Substitutions in a minibinder against a Rieske domain protein

The target is a Rieske domain-containing protein from unclassified Gammaproteobacteria: MELIASTADIPEGELIEYQAGDKELLVGCVDGQYFALEDVCPHAWVRFGFAQLDQTTLTCPWHGLQFNVLTGECLSWEGMPEITTFPLTIEDGQIFLSPPSENRDQDSGDGSSTV

The starting design is a 94-residue minibinder: GKPLYDWESENVSAMLWEDGTVYLVIGKEYEEVREAARRGDYEAIRELVRDYIEEVEEEFGVEALSMEIEVFFDKNGEFEAARVTLKTRERPSR

A model of the two together, with the target as the first chain:
């Protein structure tokens, strides 16, 4: 497992960037749930950049499409590809990338960030 | 609002929203725009996007009333994308 951050480094409603090998991720916390998404809009094929997060809704700045950060699903346009999600494991206030299993394998935990 | 229409060409995509806003995004695979952005040639970027704006107007049946072009670079200084934001109105029928 790869350590991403401490939960203290990711306050509720905030996003941080994280480099996982060849992939760039957005890691955040909403409603006490931590999530990780690939930092690429599946429509524009550009990093999300200045994306706005409101509760579970991420608004991509490029074409304005909205996505659910917990599922990766596009909320604005039916049939749009989902954002790739990455399962996390939280242990003692530390957030780890875990091996993929199911899309619902997202652990809730404390808000924190680190490197 | 909500999106009404989507349009794509190679390395360029556009979306029209209910309020008449069009977002057109030009990705880093478009070599001529990337080269112009690298040298800071904003007039060249404007000329390169003109044809796409005309295609978008035709495809969506709209007339552009205003245009804003933004160029984005990654942390290494490499071109990432350009975004053209248009305010539009429906073309009148004849």
């Amino acid at each position: 497992m790869e350590l991403i951050a401490s939960t203290a480094d990711i306050p509720e409603g905030e996003l941080i960037e994280y480099q996982a090998g060849d992939k760039e991720l957005l890691v955040g916390c909403v409603d006490g749930q931590y999530f990780a998404l690939e930092d690429v809009c599946p429509h524009a094929w550009v990093r999300f950049g200045f994306a706005q997060l409101d509760q579970t809704t991420l608004t991509c700045p490029w074409h304005g499409l909205q996505f659910n950060v917990l599922t990766g699903e596009c909320l604005s346009w039916e049939g749009m590809p989902e954002i790739t999600t990455f399962p996390l494991t939280i242990e003692d206030g530390q957030i780890f990338l875990s091996p993929p299993s199911e899309n619902r394998d997202q652990d809730s935990g404390d808000g924190s960030s680190t490197v | 609002g909500k999106p009404l229409y989507d349009w794509e060409s190679e390395n360029v995509s556009a979306m029209l929203w209910e309020d008449g806003t069009v977002y057109l995004v030009i990705g880093k695979e478009y070599e001529e725009v990337r080269e112009a952005a690298r040298r800071g040639d904003y007039e060249a970027i404007r000329e390169l996007v003109r044809d796409y704006i005309e295609e978008v107007e035709e495809e969506f049946g709209v007339e552009a009333l205003s245009m804003e072009i933004e160029v984005f670079f990654d942390k290494n200084g490499e071109f990432e994308a350009a975004r053209v934001t248009l305010k539009t109105r429906e073309r009148p029928s004849r």

The site is made mostly of target loops. One stretch carries His43, Val46, Arg47 and Phe50, another runs from Pro61 through Trp62 and His63 to Leu65, and a third supplies Trp77. The binder meets them mainly with its strands. All structures and effects on binding here are computed, not measured. Each trial makes substitutions in the incumbent, the best binder so far.

If we make E8R and F72Y, do we lose predicted affinity? Binder Glu8 only grazes target His43, while binder Phe72 rests against the target's Phe50 and Trp62. No, we gain it, and both substitutions enter the incumbent. Arg8 lies against His43 and hydrogen-bonds to its backbone, and Tyr72 keeps the same aromatic partners. The new hydrogen bond is a plausible cause, but the trial cannot separate the two changes.

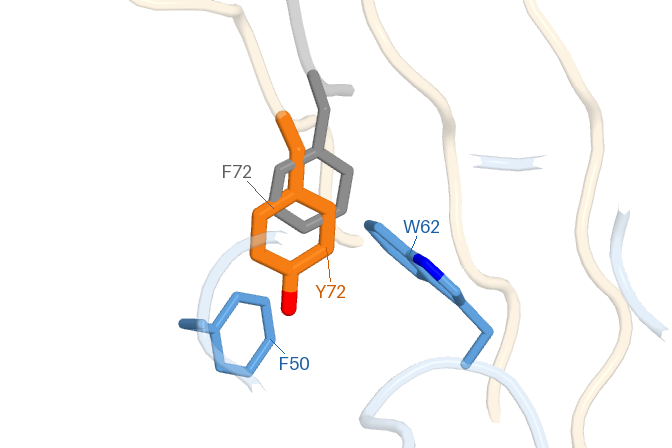
F72Y is shown with the old side chain in gray, the new one in orange, and target Phe50 and Trp62 in blue. Dashes in these pictures mark polar contacts in a single prediction; the text follows the consensus of the predictions, so the two can differ.

Are R8K and W17T together favourable or unfavourable for modelled binding? Binder Arg8 has the hydrogen bond just described, and binder Trp17 covers target His63 and Gly64 while bonding to the His63 backbone. They are unfavourable, so the incumbent stays. Lys8 still touches His43 but forms no hydrogen bond, and Thr17 has no lasting contact, probably because it is too short. Either loss could matter.

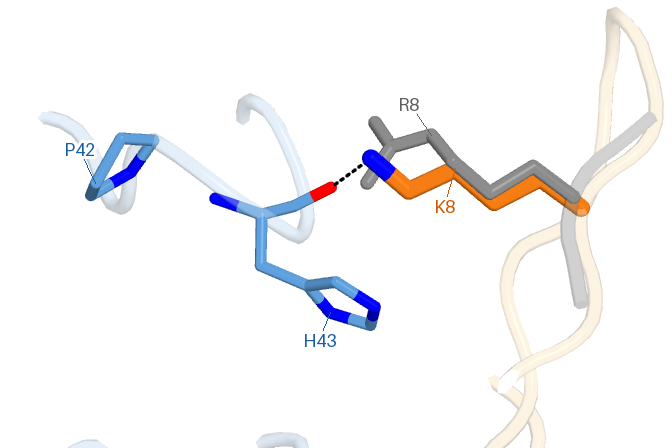
R8K is shown beside target Pro42 and His43.

Should we keep or toss D6L? Binder Asp6 sits against target His43 and Trp77 and hydrogen-bonds to the histidine. Keep it, because predicted binding improves. In this new incumbent, Leu6 touches both rings without the hydrogen bond, and binder Ser13 also comes against His43. A nonpolar side chain likely suits these rings better than a carboxylate, which is costly to strip of water.

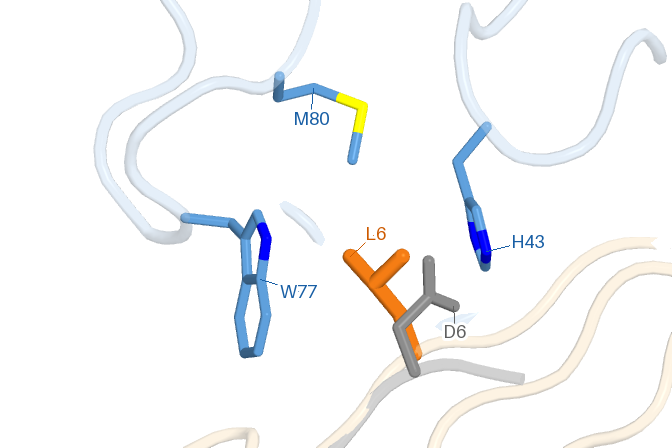
D6L is shown with target His43, Trp77 and Met80.

Do K28R, E59D and D74H cost us predicted affinity? Binder Lys28 and Glu59 have no stable partners on the target, whereas Asp74, in a binder loop, forms a salt bridge with target Arg47. No, it stays about the same, and the incumbent is unchanged. His74 leans on Arg47 and hydrogen-bonds to target Glu17. Arg28 pairs with target Glu24 but also lies near the positive Arg47, so gains and losses may cancel.

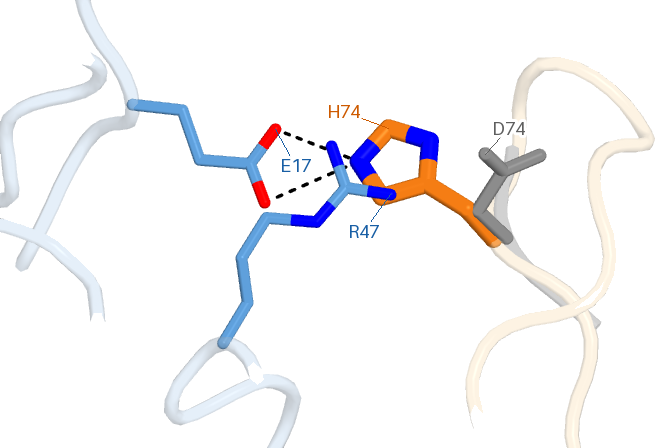
D74H is shown with target Glu17 and Arg47.

Would you call P3Y, L6N and R8K favourable or unfavourable? Binder Pro3 and Leu6 touch target Trp77, and Leu6 also meets His43. Binder Arg8 now bonds to the target backbone at His43 and Ala44 and lies along Trp45. The set is predicted to be strongly unfavourable and is dropped. Tyr3 adds hydrogen bonds to the target backbone from His63 to Leu65, but Asn6 trades packing on His43 for a hydrogen bond, and Lys8 loses Ala44. The changes at 6 and 8 may outweigh the new bonds, or the tyrosine may itself fit poorly.

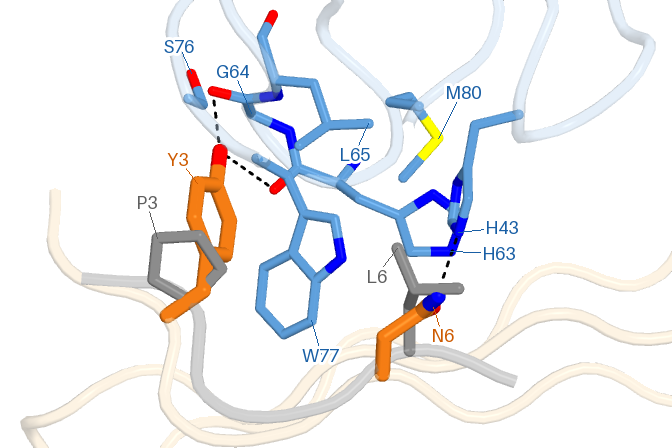
P3Y and L6N are shown with target residues including His43, His63, Leu65 and Trp77.

L6S, S13T and W17T: keep or toss? Binder Leu6 meets target His43 and Trp77, Ser13 touches His43 and hydrogen-bonds to His63, and Trp17 covers His63 and Gly64. Toss them, as computed binding worsens. Ser6 and Thr13 each form a hydrogen bond with His43, but Thr17 again loses touch with the target. Small polar groups seem not to make up for the surface that leucine and tryptophan cover.

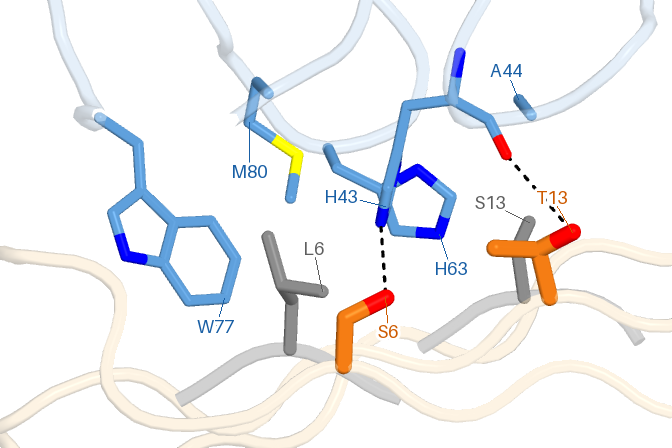
S13T and L6S are shown with target His43, Ala44, His63, Trp77 and Met80.

If we make A14T and D74Y, is affinity expected to fall? Binder Ala14 has a backbone hydrogen bond to target His43, and binder Asp74 pairs with target Arg47. Yes, it falls in the prediction, and neither change is kept. Thr14 retains the backbone bond, but Tyr74 merely rests on Arg47, and binder Glu80 loses its own salt bridge to that arginine. Leaving Arg47 without these acidic partners is a likely cost.

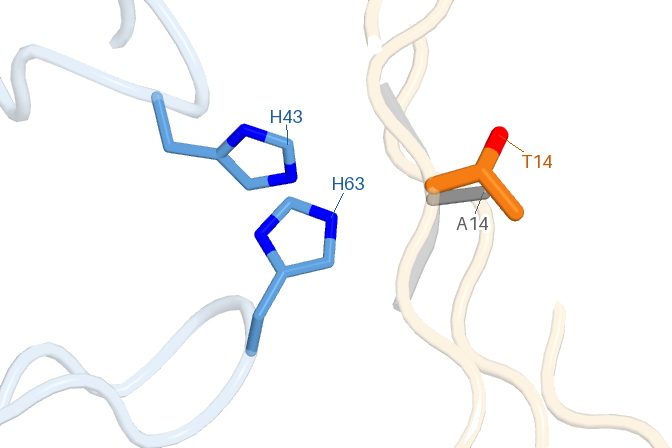
A14T is shown beside target His43 and His63.

Is the combination of M15I, G20N and D74H favourable or unfavourable? Binder Met15 sits among target His43, His63 and Leu65, Gly20 makes no regular contact, and Asp74 still pairs with Arg47. It is favourable for predicted binding and becomes the incumbent. Ile15 keeps the methionine's partners, Asn20 stays out of contact, and His74 touches target Arg47 and hydrogen-bonds to target Glu17. Binder Glu80 also reaches target Trp62. The stiffer isoleucine may help, given that D74H appeared earlier in a neutral set, but no substitution is isolated here.

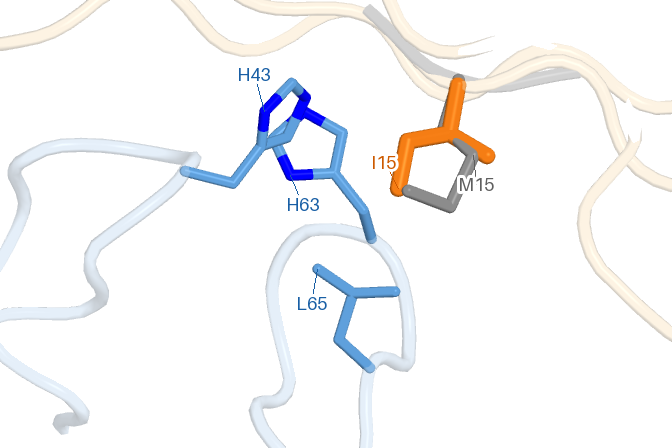
M15I is shown with target His43, His63 and Leu65.

Do we keep or toss Y72D, E80K and R83Y? All three original binder residues touch target Trp62. In addition, Tyr72 meets Phe50, Glu80 meets Val46 and pairs with Arg47, and Arg83 bonds to the Pro61 backbone. Toss them, because predicted binding is far worse. The variant cannot be placed reliably on the target, so its contacts are unknown. Removing an aromatic ring and reversing a charge beside Arg47 are both plausible causes.

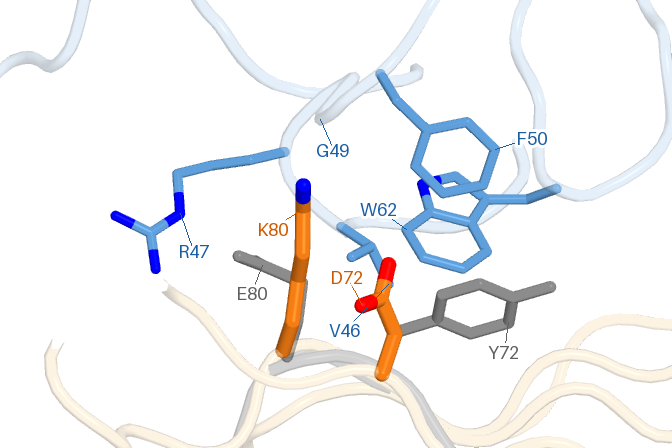
E80K and Y72D are shown near target Val46, Arg47, Phe50 and Trp62, with the variant laid onto the earlier design's pose.

Does H74K alone lose us affinity? Binder His74 contacts target Arg47 and hydrogen-bonds to target Glu17. Yes, modelled affinity falls, and the histidine stays. Lys74 finds a salt bridge with target Glu24, but gives up Glu17 and brings a positive charge close to Arg47. The new pairing apparently does not repay those costs.

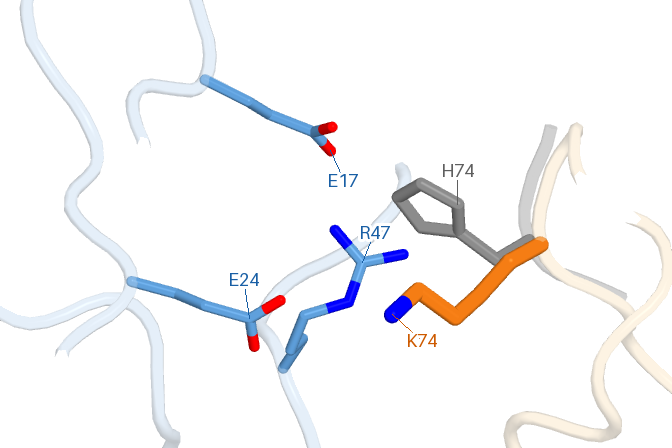
H74K is shown with target Glu17, Glu24 and Arg47.

Is E80K by itself favourable or unfavourable? Binder Glu80 lies against target Val46 and Trp62 and forms a salt bridge with Arg47. It is highly unfavourable for computed binding and is discarded. Lys80 still touches Val46 and Trp62, but the Arg47 contact disappears, as does the hydrogen bond from binder His74 to target Glu17. Since much of the packing survives, the negative charge is probably what matters here.

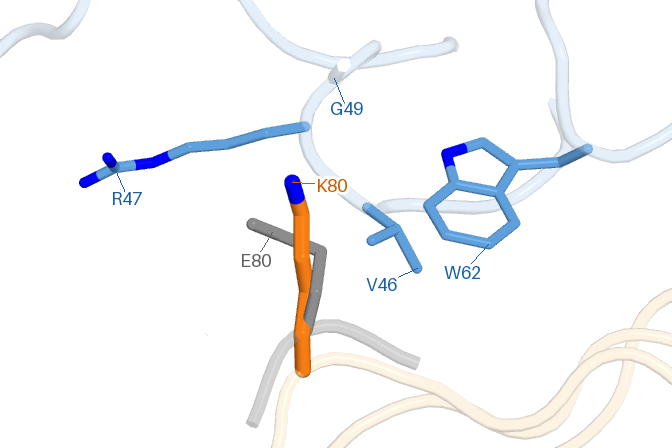
E80K is shown with target Val46, Arg47, Gly49 and Trp62.

A14Q and K75V: keep or toss? Binder Ala14 has its backbone bond to target His43, and binder Lys75 forms a salt bridge with target Glu17. Toss them, since predicted binding worsens sharply. Gln14 preserves the backbone bond, while Val75 has no steady partner. The lost salt bridge is the visible suspect, although a larger residue at 14 may also contribute.

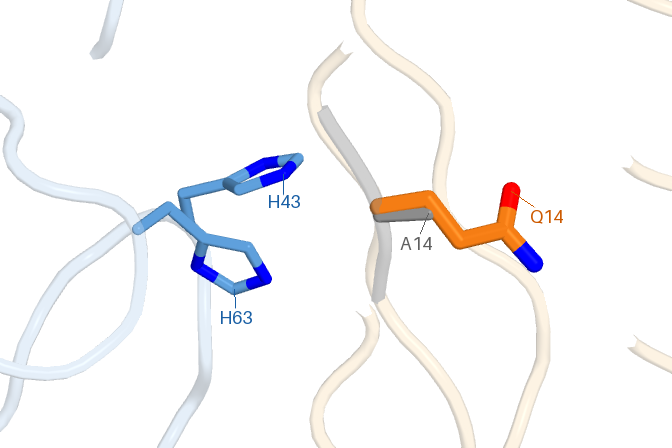
A14Q is shown beside target His43 and His63.

If we make Y5I, Y72F and A81M, do we lose affinity? Binder Tyr5 only brushes target Trp77, Tyr72 lies against Phe50 and Trp62, and Ala81 nestles by Val46 and Trp62. Yes, predicted affinity falls a long way, and the incumbent holds. Ile5 is out of contact and Phe72 keeps both partners. Met81 touches only Trp62, and neighbouring binder Glu80 loses Val46 and Trp62, which suggests that the longer side chain wedges this strand away from the target.

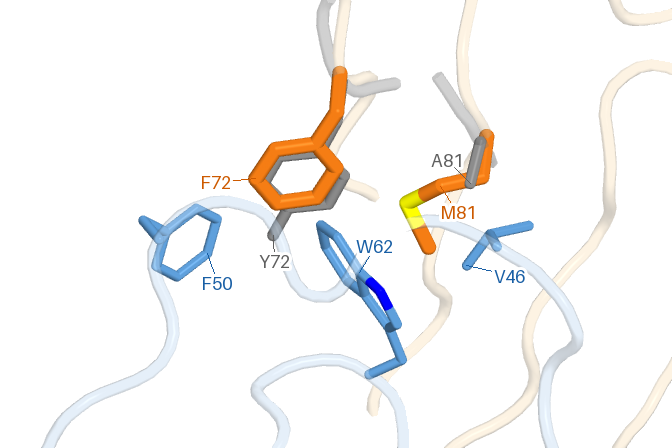
A81M and Y72F are shown with target Val46, Phe50 and Trp62.

Are I15L, V25H and Y72R favourable or unfavourable? Binder Ile15 contacts target His43, His63 and Leu65, Val25 contacts Trp62 and His63, and Tyr72 contacts Phe50 and Trp62. They are predicted to be very unfavourable and are not adopted. No dependable arrangement of the complex emerges, so contacts cannot explain the result. More polar side chains at 25 and 72 may be poor partners for Trp62.

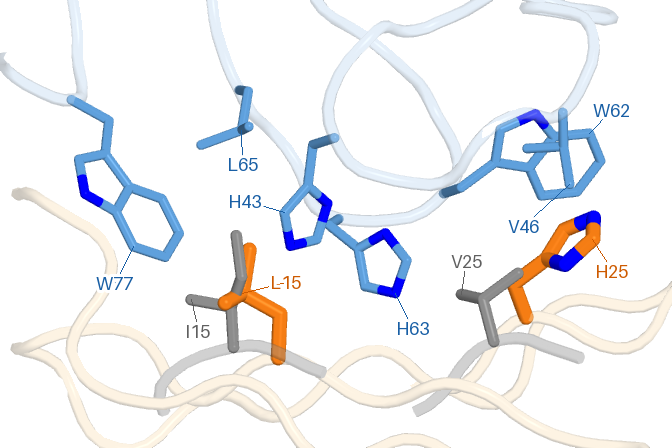
I15L and V25H are shown with target residues including His43, Trp62, His63 and Leu65.

Is L6F one to keep or toss? Binder Leu6 sits against the rings of target His43 and Trp77. Toss it, because modelled binding worsens. Phe6 keeps both partners and adds target Met80, and other binder residues gain contacts too, though Ser13 loses His43. These contacts do not readily explain the decline. Leucine may simply match the available space better than a rigid ring does.

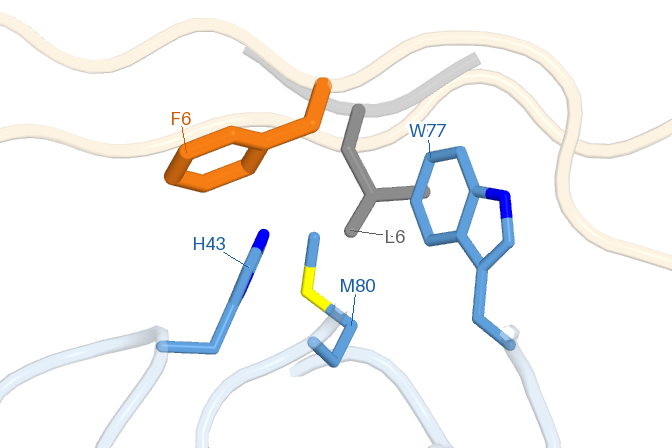
L6F is shown with target His43, Trp77 and Met80.

Would A81Y cost us affinity? The methyl group of binder Ala81 lies against target Val46 and Trp62. Yes, computed affinity drops steeply, and alanine is retained. This single substitution leaves the binder with no convincing placement on the target. The likely reason is that a tyrosine ring cannot fit where the two surfaces come so close.

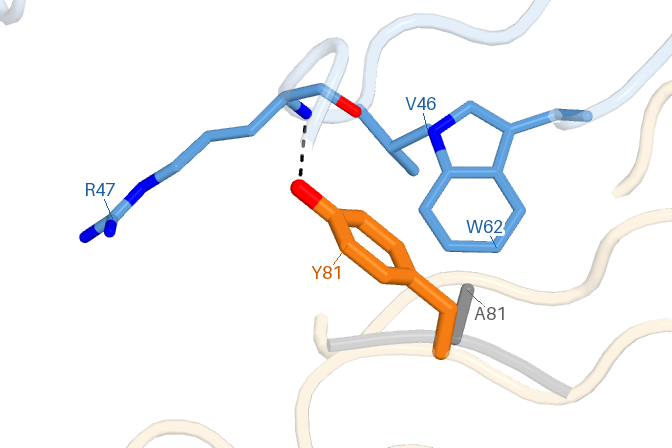
A81Y is shown with target Val46, Arg47 and Trp62.

Taken together, are A14Q, H74Q and A81V favourable or unfavourable? Binder Ala14 bonds through its backbone to target His43, His74 engages target Glu17 and Arg47, and Ala81 touches Val46 and Trp62. They are strongly unfavourable for predicted binding, so the incumbent remains. The complex is too uncertain for contacts to be read. Even valine may be too bulky at 81, but the other two positions have also been changed in losing trials.

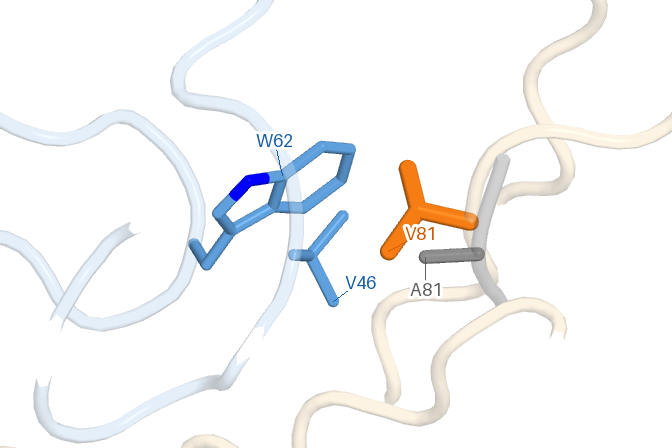
A81V is shown by target Val46 and Trp62, with the variant laid onto the earlier design's pose.

Should we keep or toss L6V, W17K and V25W? Binder Leu6 meets target His43 and Trp77, Trp17 covers His63 and Gly64, and Val25 sits against Trp62 and His63. Toss them, as binding is expected to be much weaker. Again the binder has no trustworthy position on the target. A tryptophan at 25 might crowd the interface while the other substitutions remove useful surface.

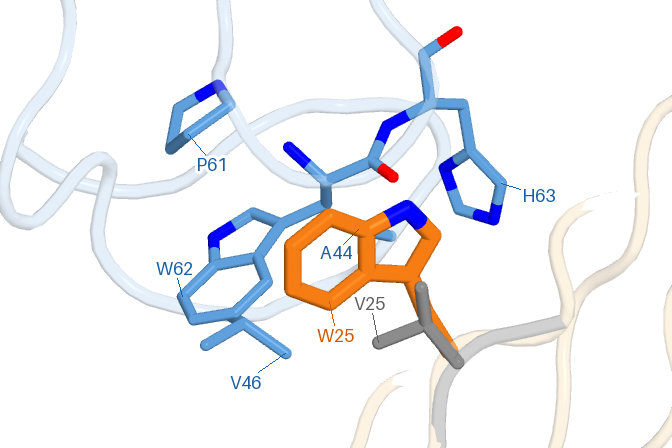
V25W is shown near target Val46, Pro61, Trp62 and His63, with the variant laid onto the earlier design's pose.

If we make L4V, do we lose predicted affinity? Binder Leu4 has only glancing contact with target Trp77. No, it is about unchanged, and the incumbent keeps its leucine. Val4 touches Trp77 just as lightly, so this position probably contributes little to the interface.

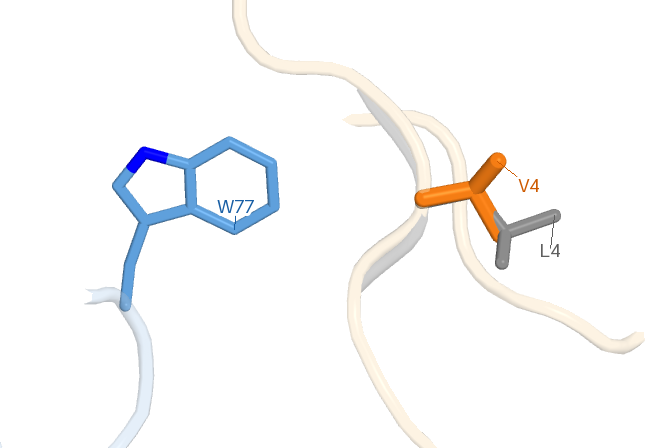
L4V is shown beside target Trp77.

The best design overall carries D6L, E8R, M15I, G20N, F72Y and D74H. It is predicted to bind far better than the starting design, and its interface is modelled with confidence.

Its sequence is: GKPLYLWRSENVSAILWEDNTVYLVIGKEYEEVREAARRGDYEAIRELVRDYIEEVEEEFGVEALSMEIEVYFHKNGEFEAARVTLKTRERPSR

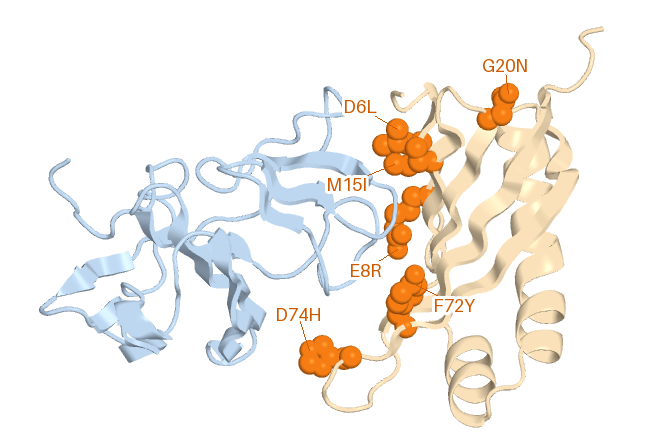
The whole final complex is shown with the target in pale blue, the binder in pale orange, and side chains that differ from the start as orange spheres.

What, then, does this target want from a binder? Around the target's His43, His63 and Trp77, the predictions favour well-fitted nonpolar side chains backed by hydrogen bonds involving the backbone. Leucine at binder position 6 has the most direct support, since it outperforms both aspartate and phenylalanine. Arg8, Ser13, Ala14, Ile15 and Trp17 complete this side of the binder, though each is tested only alongside other changes. Around target Trp62, the favoured binder has a very small residue at 81, a compact nonpolar one at 25, an aromatic ring at 72, and Arg83 reaching the target backbone.

The predictions also favour matched charges, above all binder Glu80 against target Arg47, with binder His74 and probably Lys75 serving target Glu17. They argue against lysine at 74 or 80, added bulk at 81, and probably a short residue in place of Trp17. Extra contacts alone are no reason to keep a substitution, because several designs gain them and still lose predicted affinity.